Tuning a nanobody against a Listeria grayi PTS EIIA domain

The starting design was a nanobody that sat with its CDR2 and CDR3 loops against a helix, a neighbouring strand and nearby loops of the PTS EIIA type-2 domain-containing protein from Listeria grayi. All structures and binding effects described here were computed, not measured.

Target sequence: MENKKWLKAYFNQPLQTKKEMYEFIANYGENDQLSHENINRALRERELASNLQIAPHVVLPHFESLALTESSVLIIHLQEEISCWDQTAADIKLVIAILLKTNESLEIKKRNRVIYQKLSR

Starting nanobody: EVQLQASGGGFVQPGGSLRLSCAASGATGDIFSMGWFRQAPGKEREFVSAIKMFGSGRHYYADSVKGRFTISRDNSKNTVYLQMNSLRAEDTATYYCAWSRSPGRPTYMDYWGQGTQVTVSS

Predicted starting complex, target first:
């Protein structure tokens, strides 16, 4: 049987800003090898490099590091929309955070790609 | 489906120490953080301390207890401890162990256990 602990769903989250959302993701992913501050910085840098919005009201932050304990996908449903995420992304209600441990198996990478494709529709 | 069992309360004189413990059982894989809240008679429940149950063990304290209380964890037992030193009369309260599923705010816990009484009196 497949173990599904890699997928975590959070409903009605009272996060109101992008800053709070990145704090949420960093709190999840940090460990003795990977600081909260480093995750936060990496998320902001990745955002500068690419558009995170994959559908109306949906953004997909992505973080990759060898120092992650394990790969995870966080499905974060907000209680209220984040009105202004960035210049072009507004009224965000769903955040899908990809935390990918570098050197993960091909099966896990395929799984993440399938999830992304389903949500882009 | 997570169950909490708190213990370690009691009566102590000012300046004394107590250690609270709280063990989680059941669906403990759902736990992100555990912590402690307290409520004195006629007052609102207030945050005391919280600790992440995985990763680095990042932790938080209310200003009123910082430097006197120490939170710790034993992940092999899904247990958190609150070492309370230099106790004062104003620390008298019912102390509740609590847990959260979410990486959200450390002062917001989804679920509470039964309280244990701490009484600090001369």
């Amino acid at each position: 049987m497949e173990n599904k602990k890699w997928l975590k769903a959070y409903f009605n989250q009272p996060l109101q800003t992008k800053k709070e959302m990145y704090e949420f993701i960093a709190n999840y992913g940090e460990n003795d090898q990977l600081s909260h501050e480093n995750i936060n910085r990496a998320l902001r840098e990745r955002e500068l490099a690419s558009n995170l919005q994959i559908a109306p009201h949906v953004v997909l932050p992505h973080f990759e590091s060898l120092a992650l304990t394990e790969s995870s996908v966080l499905i974060i449903h907000l209680q209220e929309e984040i009105s202004c995420w960035d210049q072009t992304a507004a009224d965000i209600k769903l955040v899908i955070a990809i935390l990918l441990k570098t050197n993960e198996s091909l099966e896990i990478k395929k799984r993440n790609r399938v999830i992304y494709q389903k949500l882009s529709r | 489906e997570v169950q909490l069992q708190a213990s370690g309360g009691g009566f102590v004189q000012p300046g004394g120490s107590l250690r609270l413990s709280c063990a989680a059982s059941g669906a403990t894989g759902d736990i992100f953080s555990m912590g402690w809240f307290r409520q004195a008679p006629g007052k609102e429940r207030e945050f005391v301390s919280a600790i992440k149950m995985f990763g680095s063990g990042r932790h938080y304290y209310a200003d009123s207890v910082k430097g006197r209380f120490t939170i710790s964890r034993d992940n092999s037992k899904n247990t958190v401890y609150l070492q309370m030193n230099s106790l004062r009369a104003e620390d008298t309260a019912t102390y509740y162990c609590a847990w959260s599923r979410s990486p959200g705010r450390p002062t917001y816990m989804d679920y509470w256990g039964q309280g244990t009484q701490v009484t600090v009196s001369s």

Numbering is sequential along each chain, with no antibody scheme applied. In CDR2, Lys52 hydrogen-bonded to the backbone of target Asn27, Tyr28 and Glu30 and formed a salt bridge with Glu30, while Phe54, Ser56 and Arg58 made contacts around it. In CDR3, Pro103 lay against the target's aromatic patch of Tyr10, Phe24 and Tyr28, with Ser102 beside it. Phe32 of CDR1 rested on target Asn27. Each step was built on and compared with the best design so far, called the reference.

Step 1 put tryptophan in place of Arg58 and threonine in place of Pro103, and predicted affinity fell sharply. Arg58 had rested against target Glu30 and His36, and Pro103 had covered the aromatic patch while its backbone bonded to target Asn27. The variant could not be placed reliably. A proline ring plausibly suits aromatic faces better than polar threonine does, but either substitution could have been responsible.

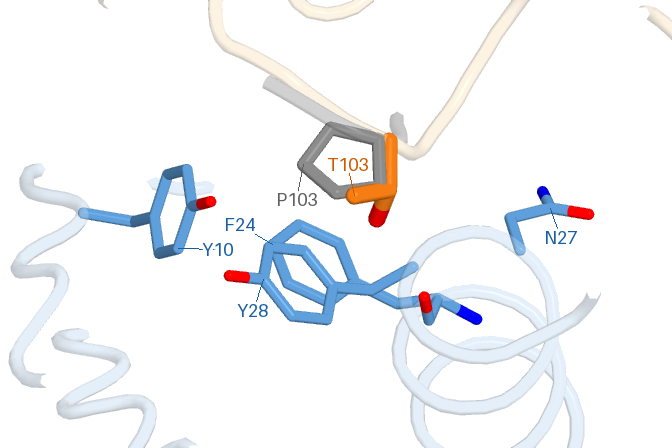
Threonine in place of Pro103, overlaid on the earlier pose, with the old side chain gray, the new one orange and target Tyr10, Phe24, Asn27 and Tyr28 blue. Throughout, dashed lines are the polar contacts of just the one model drawn; a bond that most other predictions lack is treated as absent in the text.

In step 2, aspartate in place of Phe32 and isoleucine in place of Ser102 were predicted to be very damaging. Phe32 had leaned on target Asn27, and Ser102 had touched target Tyr10 and hydrogen-bonded to Gln13. No dependable binding arrangement emerged, so the contacts could not show what made this pair unfavorable.

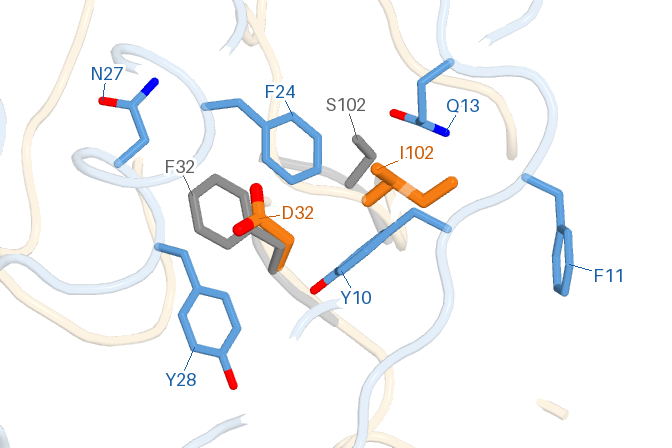
Isoleucine in place of Ser102 and aspartate in place of Phe32, overlaid on the earlier pose near target Tyr10, Gln13, Phe24 and Asn27.

With threonine in place of Lys52 and aspartate in place of Ser56, step 3 was far less likely to bind, by the model. Lys52 had reached the target backbone at the end of the helix, and Ser56 had hydrogen-bonded to target Glu30 and touched Asn31. The new pose was uncertain. Threonine is probably too short to stand in for lysine, and aspartate may have been repelled by Glu30.

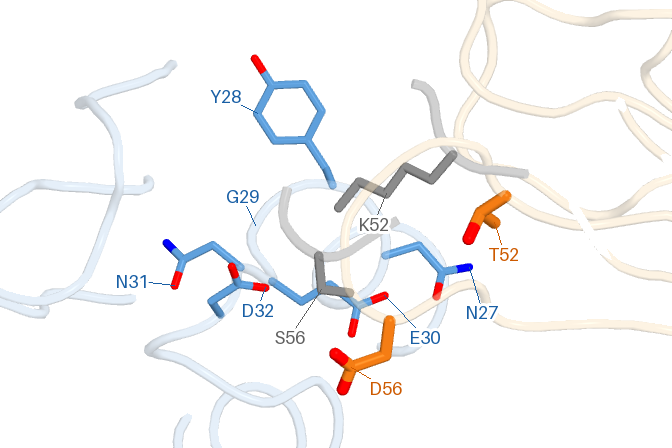
Threonine in place of Lys52 and aspartate in place of Ser56, beside target Asn27 through Asp32.

Step 4 introduced serine in place of Gly29 and arginine in place of Ser33, and predicted affinity rose. Ser29 lost the glycine's faint contact with target Lys8, while Arg33 grazed target Asn27, where serine had made no lasting contact. Binder Phe32 also gained packing against target Tyr28, so the benefit may have come indirectly from how CDR1 settled. Both substitutions were carried forward.

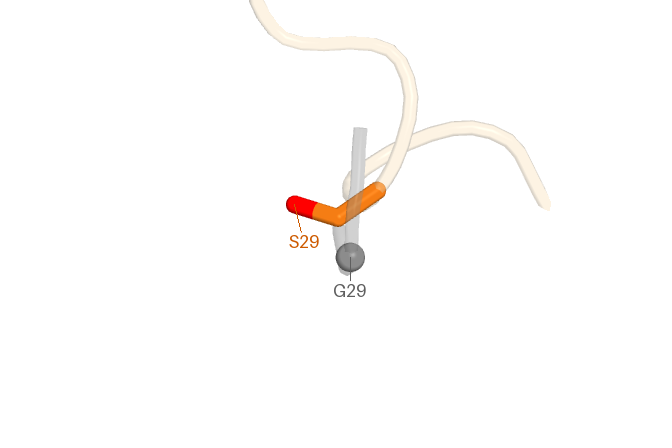
Serine in place of Gly29, with no target residue near enough to draw.

Aspartate in place of Phe32 and glycine in place of Arg58, in step 5, were predicted to stabilize the complex. The aspartate gave up the phenylalanine's packing on target Asn27 and Tyr28. Gly58 only brushed target Asn31 and Asp32, whereas arginine had lain against Glu30 and His36 and formed a salt bridge with Glu37.

The pose shifted, however. Binder His59 now bonded to target Asp32 through both backbone and side chain, and framework Tyr60 bonded to target Glu30. In exchange, the Lys52 salt bridge, the Ser56 bond to target Glu30 and the Pro103 backbone bond to target Asn27 disappeared. Removing bulk may have let this stretch of CDR2 approach the target loop. This design became the reference.

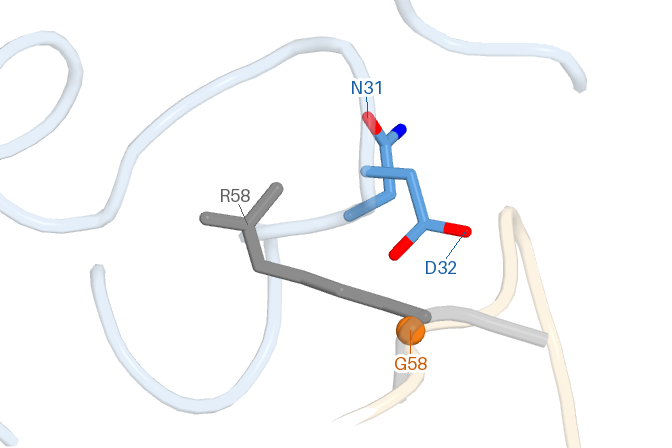
Glycine in place of Arg58 near target Asn31 and Asp32, with the old binder overlaid on the new pose.

Step 6 placed methionine in place of Phe54 and phenylalanine in place of His59, and predicted affinity decreased steeply. Phe54 had only skimmed target Tyr28, but His59 had been closely engaged with target Asp32. Although the variant had no trustworthy pose, phenylalanine cannot supply histidine's side-chain hydrogen bond, which is one plausible cause.

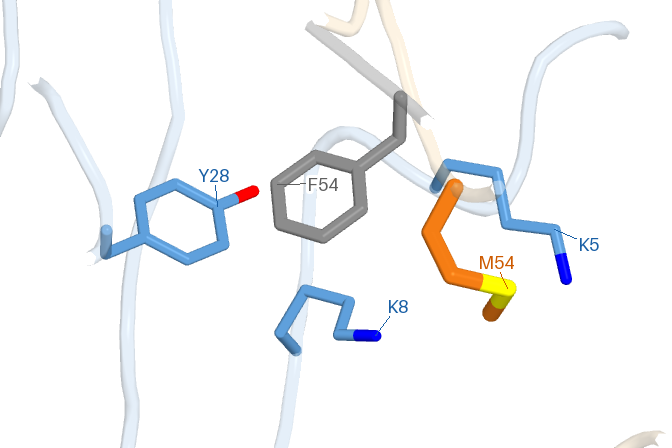
Methionine in place of Phe54, with target Lys5, Lys8 and Tyr28.

In step 7, phenylalanine in place of Ser29 and alanine in place of Gly58 were predicted to be damaging. Ser29 had grazed target Lys8 in the reference, and Phe29 found no steady partner. Ala58 packed against target Asn31, which glycine had barely reached. That added contact does not explain the loss, though the loop may prefer glycine's flexibility.

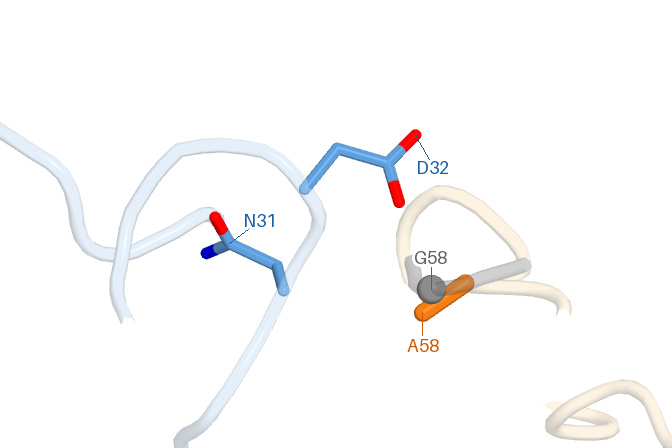
Alanine in place of Gly58, next to target Asn31 and Asp32.

Step 8 combined alanine in place of Gly57 with aspartate in place of Arg105, and predicted affinity fell. Ala57 exchanged glycine's faint contacts for a backbone-to-backbone bond with target Asp32. In the reference, however, Arg105 of CDR3 had hydrogen-bonded to target Asn27, formed a salt bridge with Glu30 and rested on His36. Aspartate, short and of the same charge as Glu30, merely brushed Asn27, and binder Lys52 lost its bond to that residue's backbone. These losses probably outweighed the gain.

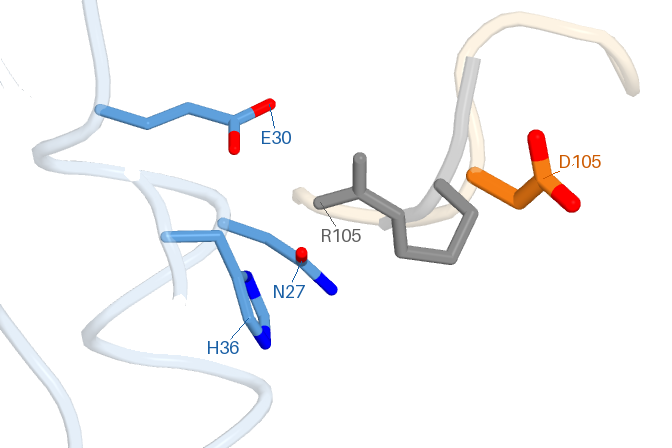
Aspartate in place of Arg105, with target Asn27, Glu30 and His36.

Asparagine in place of both Gly57 and Ser102, in step 9, was predicted to destabilize the complex greatly. Asn57 gained packing and a backbone bond with target Asp32, and Asn102 kept serine's bond to target Gln13 while reaching Phe24. Yet the unchanged Arg105 lost its hold on target Asn27, Glu30 and His36. Local gains apparently came at the cost of more valuable contacts elsewhere.

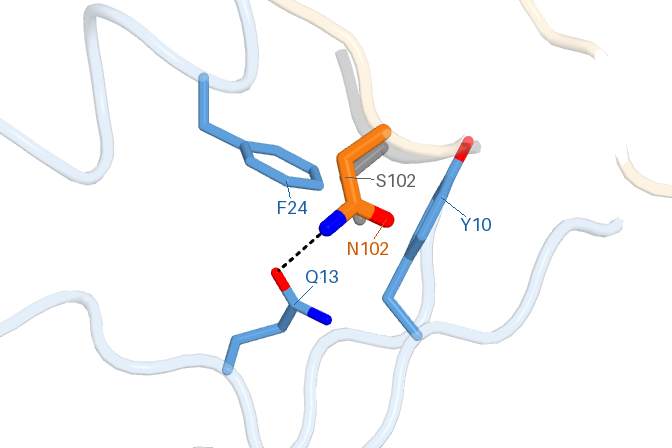
Asparagine in place of Ser102, with target Tyr10, Gln13 and Phe24.

Step 10 had tyrosine in place of Ser102 and aspartate in place of Arg105, and predicted affinity stayed about level. Asp105 again kept only a slight touch on target Asn27. Tyr102 traded serine's hydrogen bond for packing against target Tyr10 and Gln13, which may have offset the loss of the arginine. The reference was unchanged.

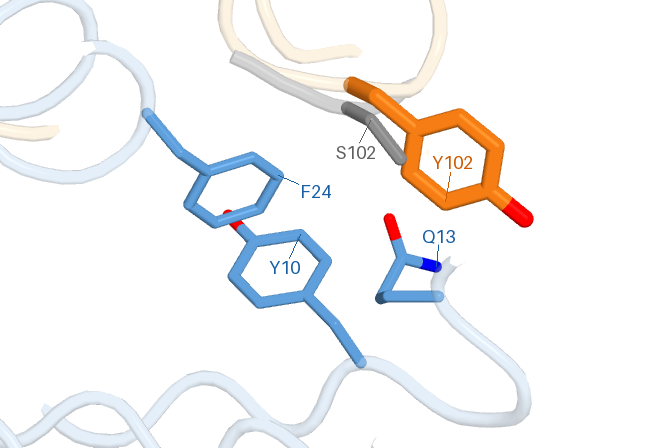
Tyrosine in place of Ser102, beside target Tyr10, Gln13 and Phe24.

With methionine in place of Phe54 and glycine in place of Arg105, predicted affinity fell a long way in step 11. Met54 lay against target Lys8 instead of skimming Tyr28. Gly105 had no side chain to reach target Glu30 or His36, and binder Ser102 also lost its bond to target Gln13. A loosened CDR3 is a reasonable explanation, though the methionine may have contributed.

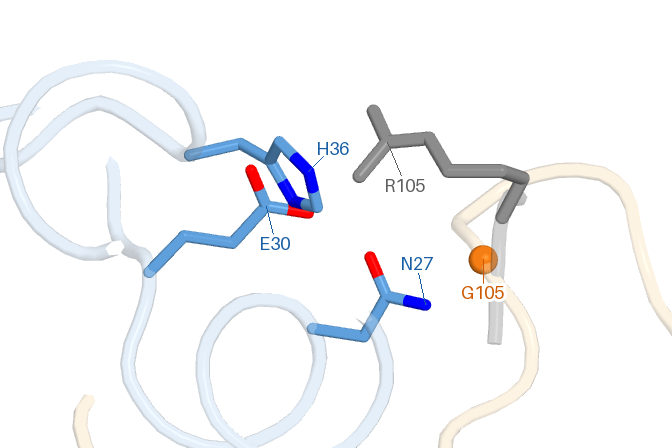
Glycine in place of Arg105, near target Asn27, Glu30 and His36.

Step 12, with tryptophan in place of Gly57 and glutamine in place of Arg105, was much less likely to bind, by the model. For all its size, Trp57 made only glancing contacts, as glycine had, now with target Asn31, Asp32 and Thr69. Gln105 grazed target Glu23 and Asn27 and lacked the charge for a salt bridge, suggesting that polarity alone could not replace arginine.

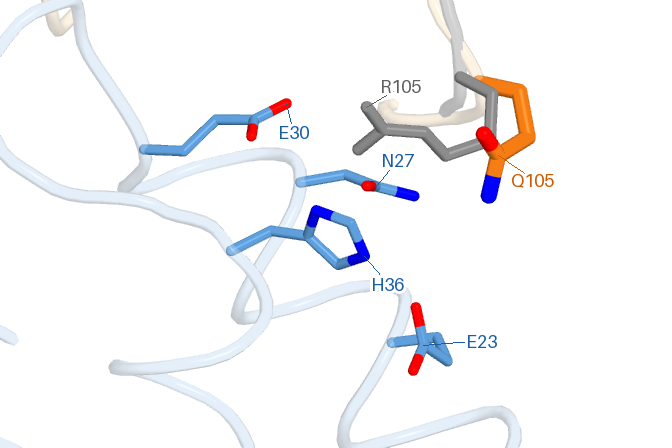
Glutamine in place of Arg105, with target Glu23, Asn27, Glu30 and His36.

In step 13, arginine in place of His59 and histidine in place of Arg105 were predicted to be severely damaging. The swap replaced the side chains holding target Asp32 on one hand and Asn27, Glu30 and His36 on the other, and no convincing pose was found. Each site probably depended on a particular reach and geometry.

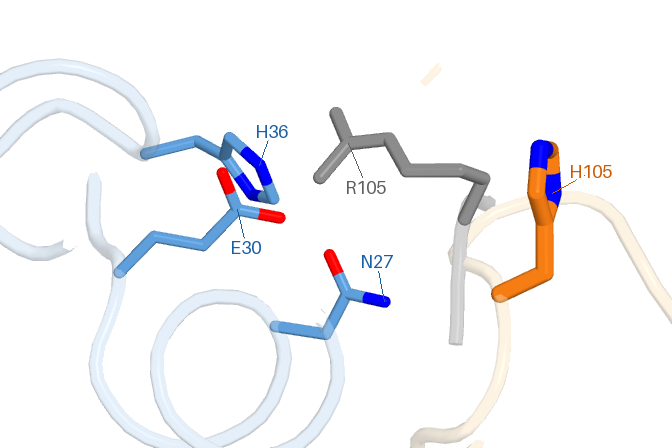
Histidine in place of Arg105, beside target Asn27, Glu30 and His36.

Step 14 brought histidine in place of the binder's Asp30 and threonine in place of Arg105, and predicted affinity decreased. Neither residue at position 30 kept contact with the target. Thr105 retained only a light touch on target Asn27, so losing the arginine's salt bridge, hydrogen bond and packing was the likelier cause.

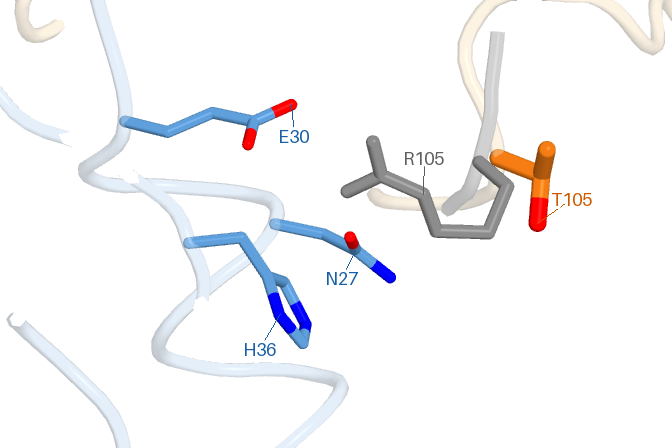
Threonine in place of Arg105, with target Asn27, Glu30 and His36.

Histidine in place of Phe54 and isoleucine in place of Ser102, in step 15, were predicted to be advantageous. His54 settled against target Tyr28, which phenylalanine had only skimmed. Ile102 gave up the bond to target Gln13 and packed against Tyr10 and Phe24, a natural match for a branched hydrocarbon. Binder Ser56 also gained packing on target Thr69. Both substitutions entered the reference, and neither can take sole credit. The same isoleucine had fared badly in step 2, so its value probably depended on the pose and the accompanying substitutions.

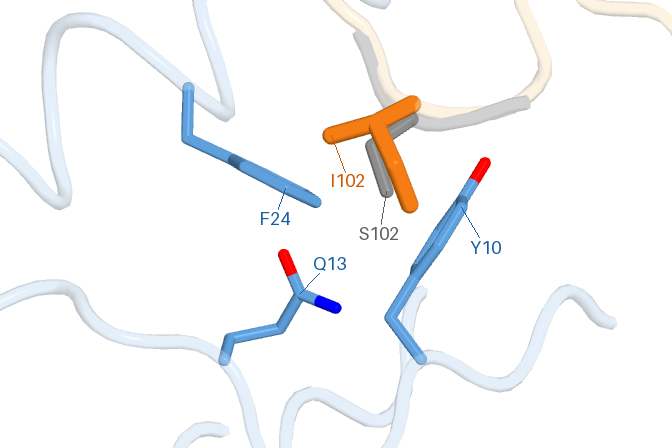
Isoleucine in place of Ser102, with target Tyr10, Gln13 and Phe24.

Step 16 set leucine in place of Gly57 and arginine in place of Gly58, and predicted affinity fell drastically. Both glycines had lain lightly against target Asn31 and Asp32, and the variant could not be positioned with confidence. Arginine had fitted at 58 in the starting pose, but the shifted loop may have had no room for this bulky pair.

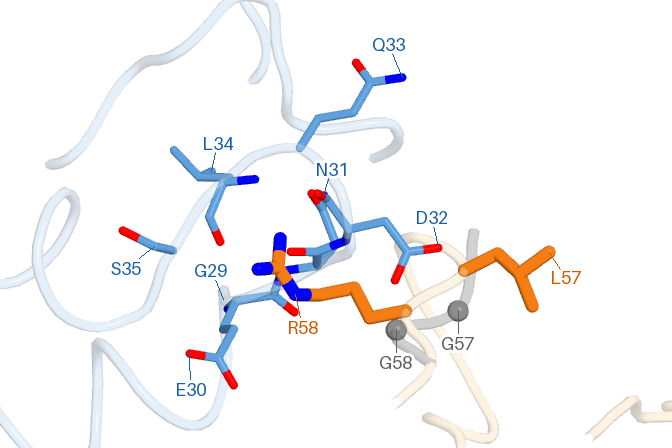
Arginine in place of Gly58 and leucine in place of Gly57, overlaid on the earlier pose along target Gly29 through Ser35.

In step 17, asparagine in place of the binder's Asp30 and tyrosine in place of Ser56 were predicted to be tolerated, with no clear change. Position 30 stayed off the target. Tyr56 kept serine's packing and backbone bond with target Thr69, a bond that needs no particular side chain. Binder Gly58 gained a backbone bond to target Asp32 without evident benefit, and neither substitution was kept.

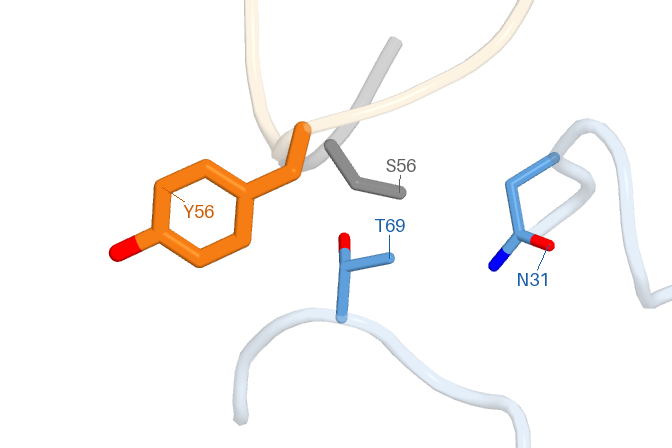
Tyrosine in place of Ser56, near target Asn31 and Thr69.

Aspartate in place of Arg101 and arginine in place of Pro103, in step 18, were predicted to destabilize the complex strongly. Arg101 had only grazed target Ala9 and Tyr10, whereas Pro103 had nestled among Tyr10, Phe24, Asn27 and Tyr28. No reliable pose resulted. A long, charged side chain probably suits that largely aromatic site poorly, although the aspartate could also have mattered.

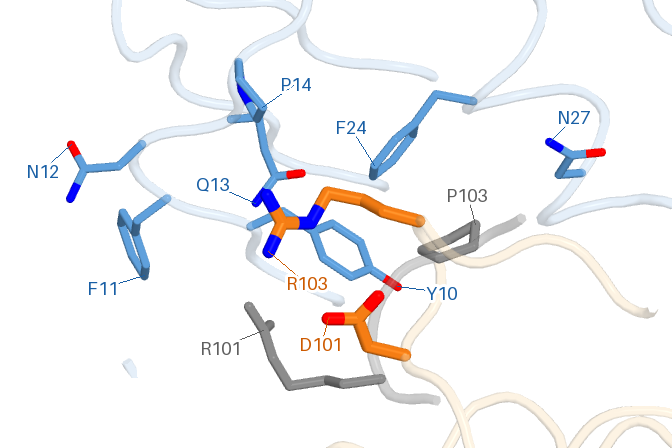
Arginine in place of Pro103 and aspartate in place of Arg101, overlaid on the earlier pose near target Tyr10, Gln13, Phe24 and Asn27.

The best design overall was the reference from step 15, carrying Ser29, Asp32, Arg33, His54, Gly58 and Ile102. By the model it was far more likely to bind than the starting nanobody, and its interface was predicted with confidence.

Final nanobody: EVQLQASGGGFVQPGGSLRLSCAASGATSDIDRMGWFRQAPGKEREFVSAIKMHGSGGHYYADSVKGRFTISRDNSKNTVYLQMNSLRAEDTATYYCAWSRIPGRPTYMDYWGQGTQVTVSS

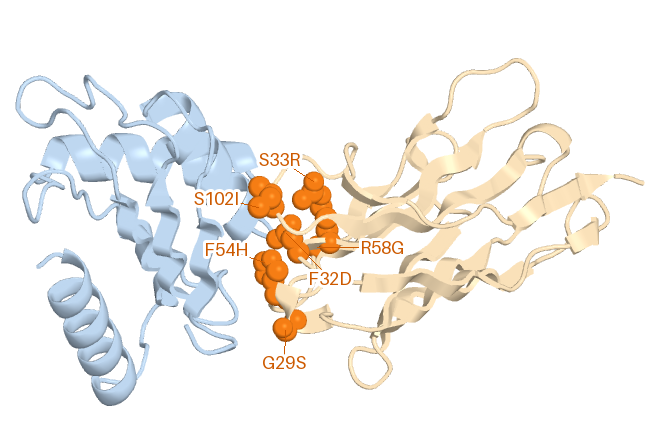
The whole final complex, with the target pale blue, the binder pale orange and side chains that differ from the start as orange spheres.

The predictions favor a binder that covers the target's aromatic patch with compact, nonpolar side chains, here Ile102 and Pro103, with the ring of His54 against target Tyr28. Along the end of the helix and the acidic loop after it, they favor hydrogen-bond donors of suitable reach: Lys52 to the target backbone, His59 to target Asp32, Tyr60 to target Glu30, and the long, positive Arg105 spanning target Asn27, Glu30 and His36. The backbones of binder Gly55 and Ser56 add bonds to target Glu70 and Thr69, respectively.

They also favor keeping glycine at binder positions 57 and 58, while positions 30 and 56 appear more permissive. They argue against replacing Lys52, His59 or Pro103, and against losing the contacts of Arg105, whether directly or through changes elsewhere. Because the substitutions came in pairs, these preferences for individual positions remain inferences.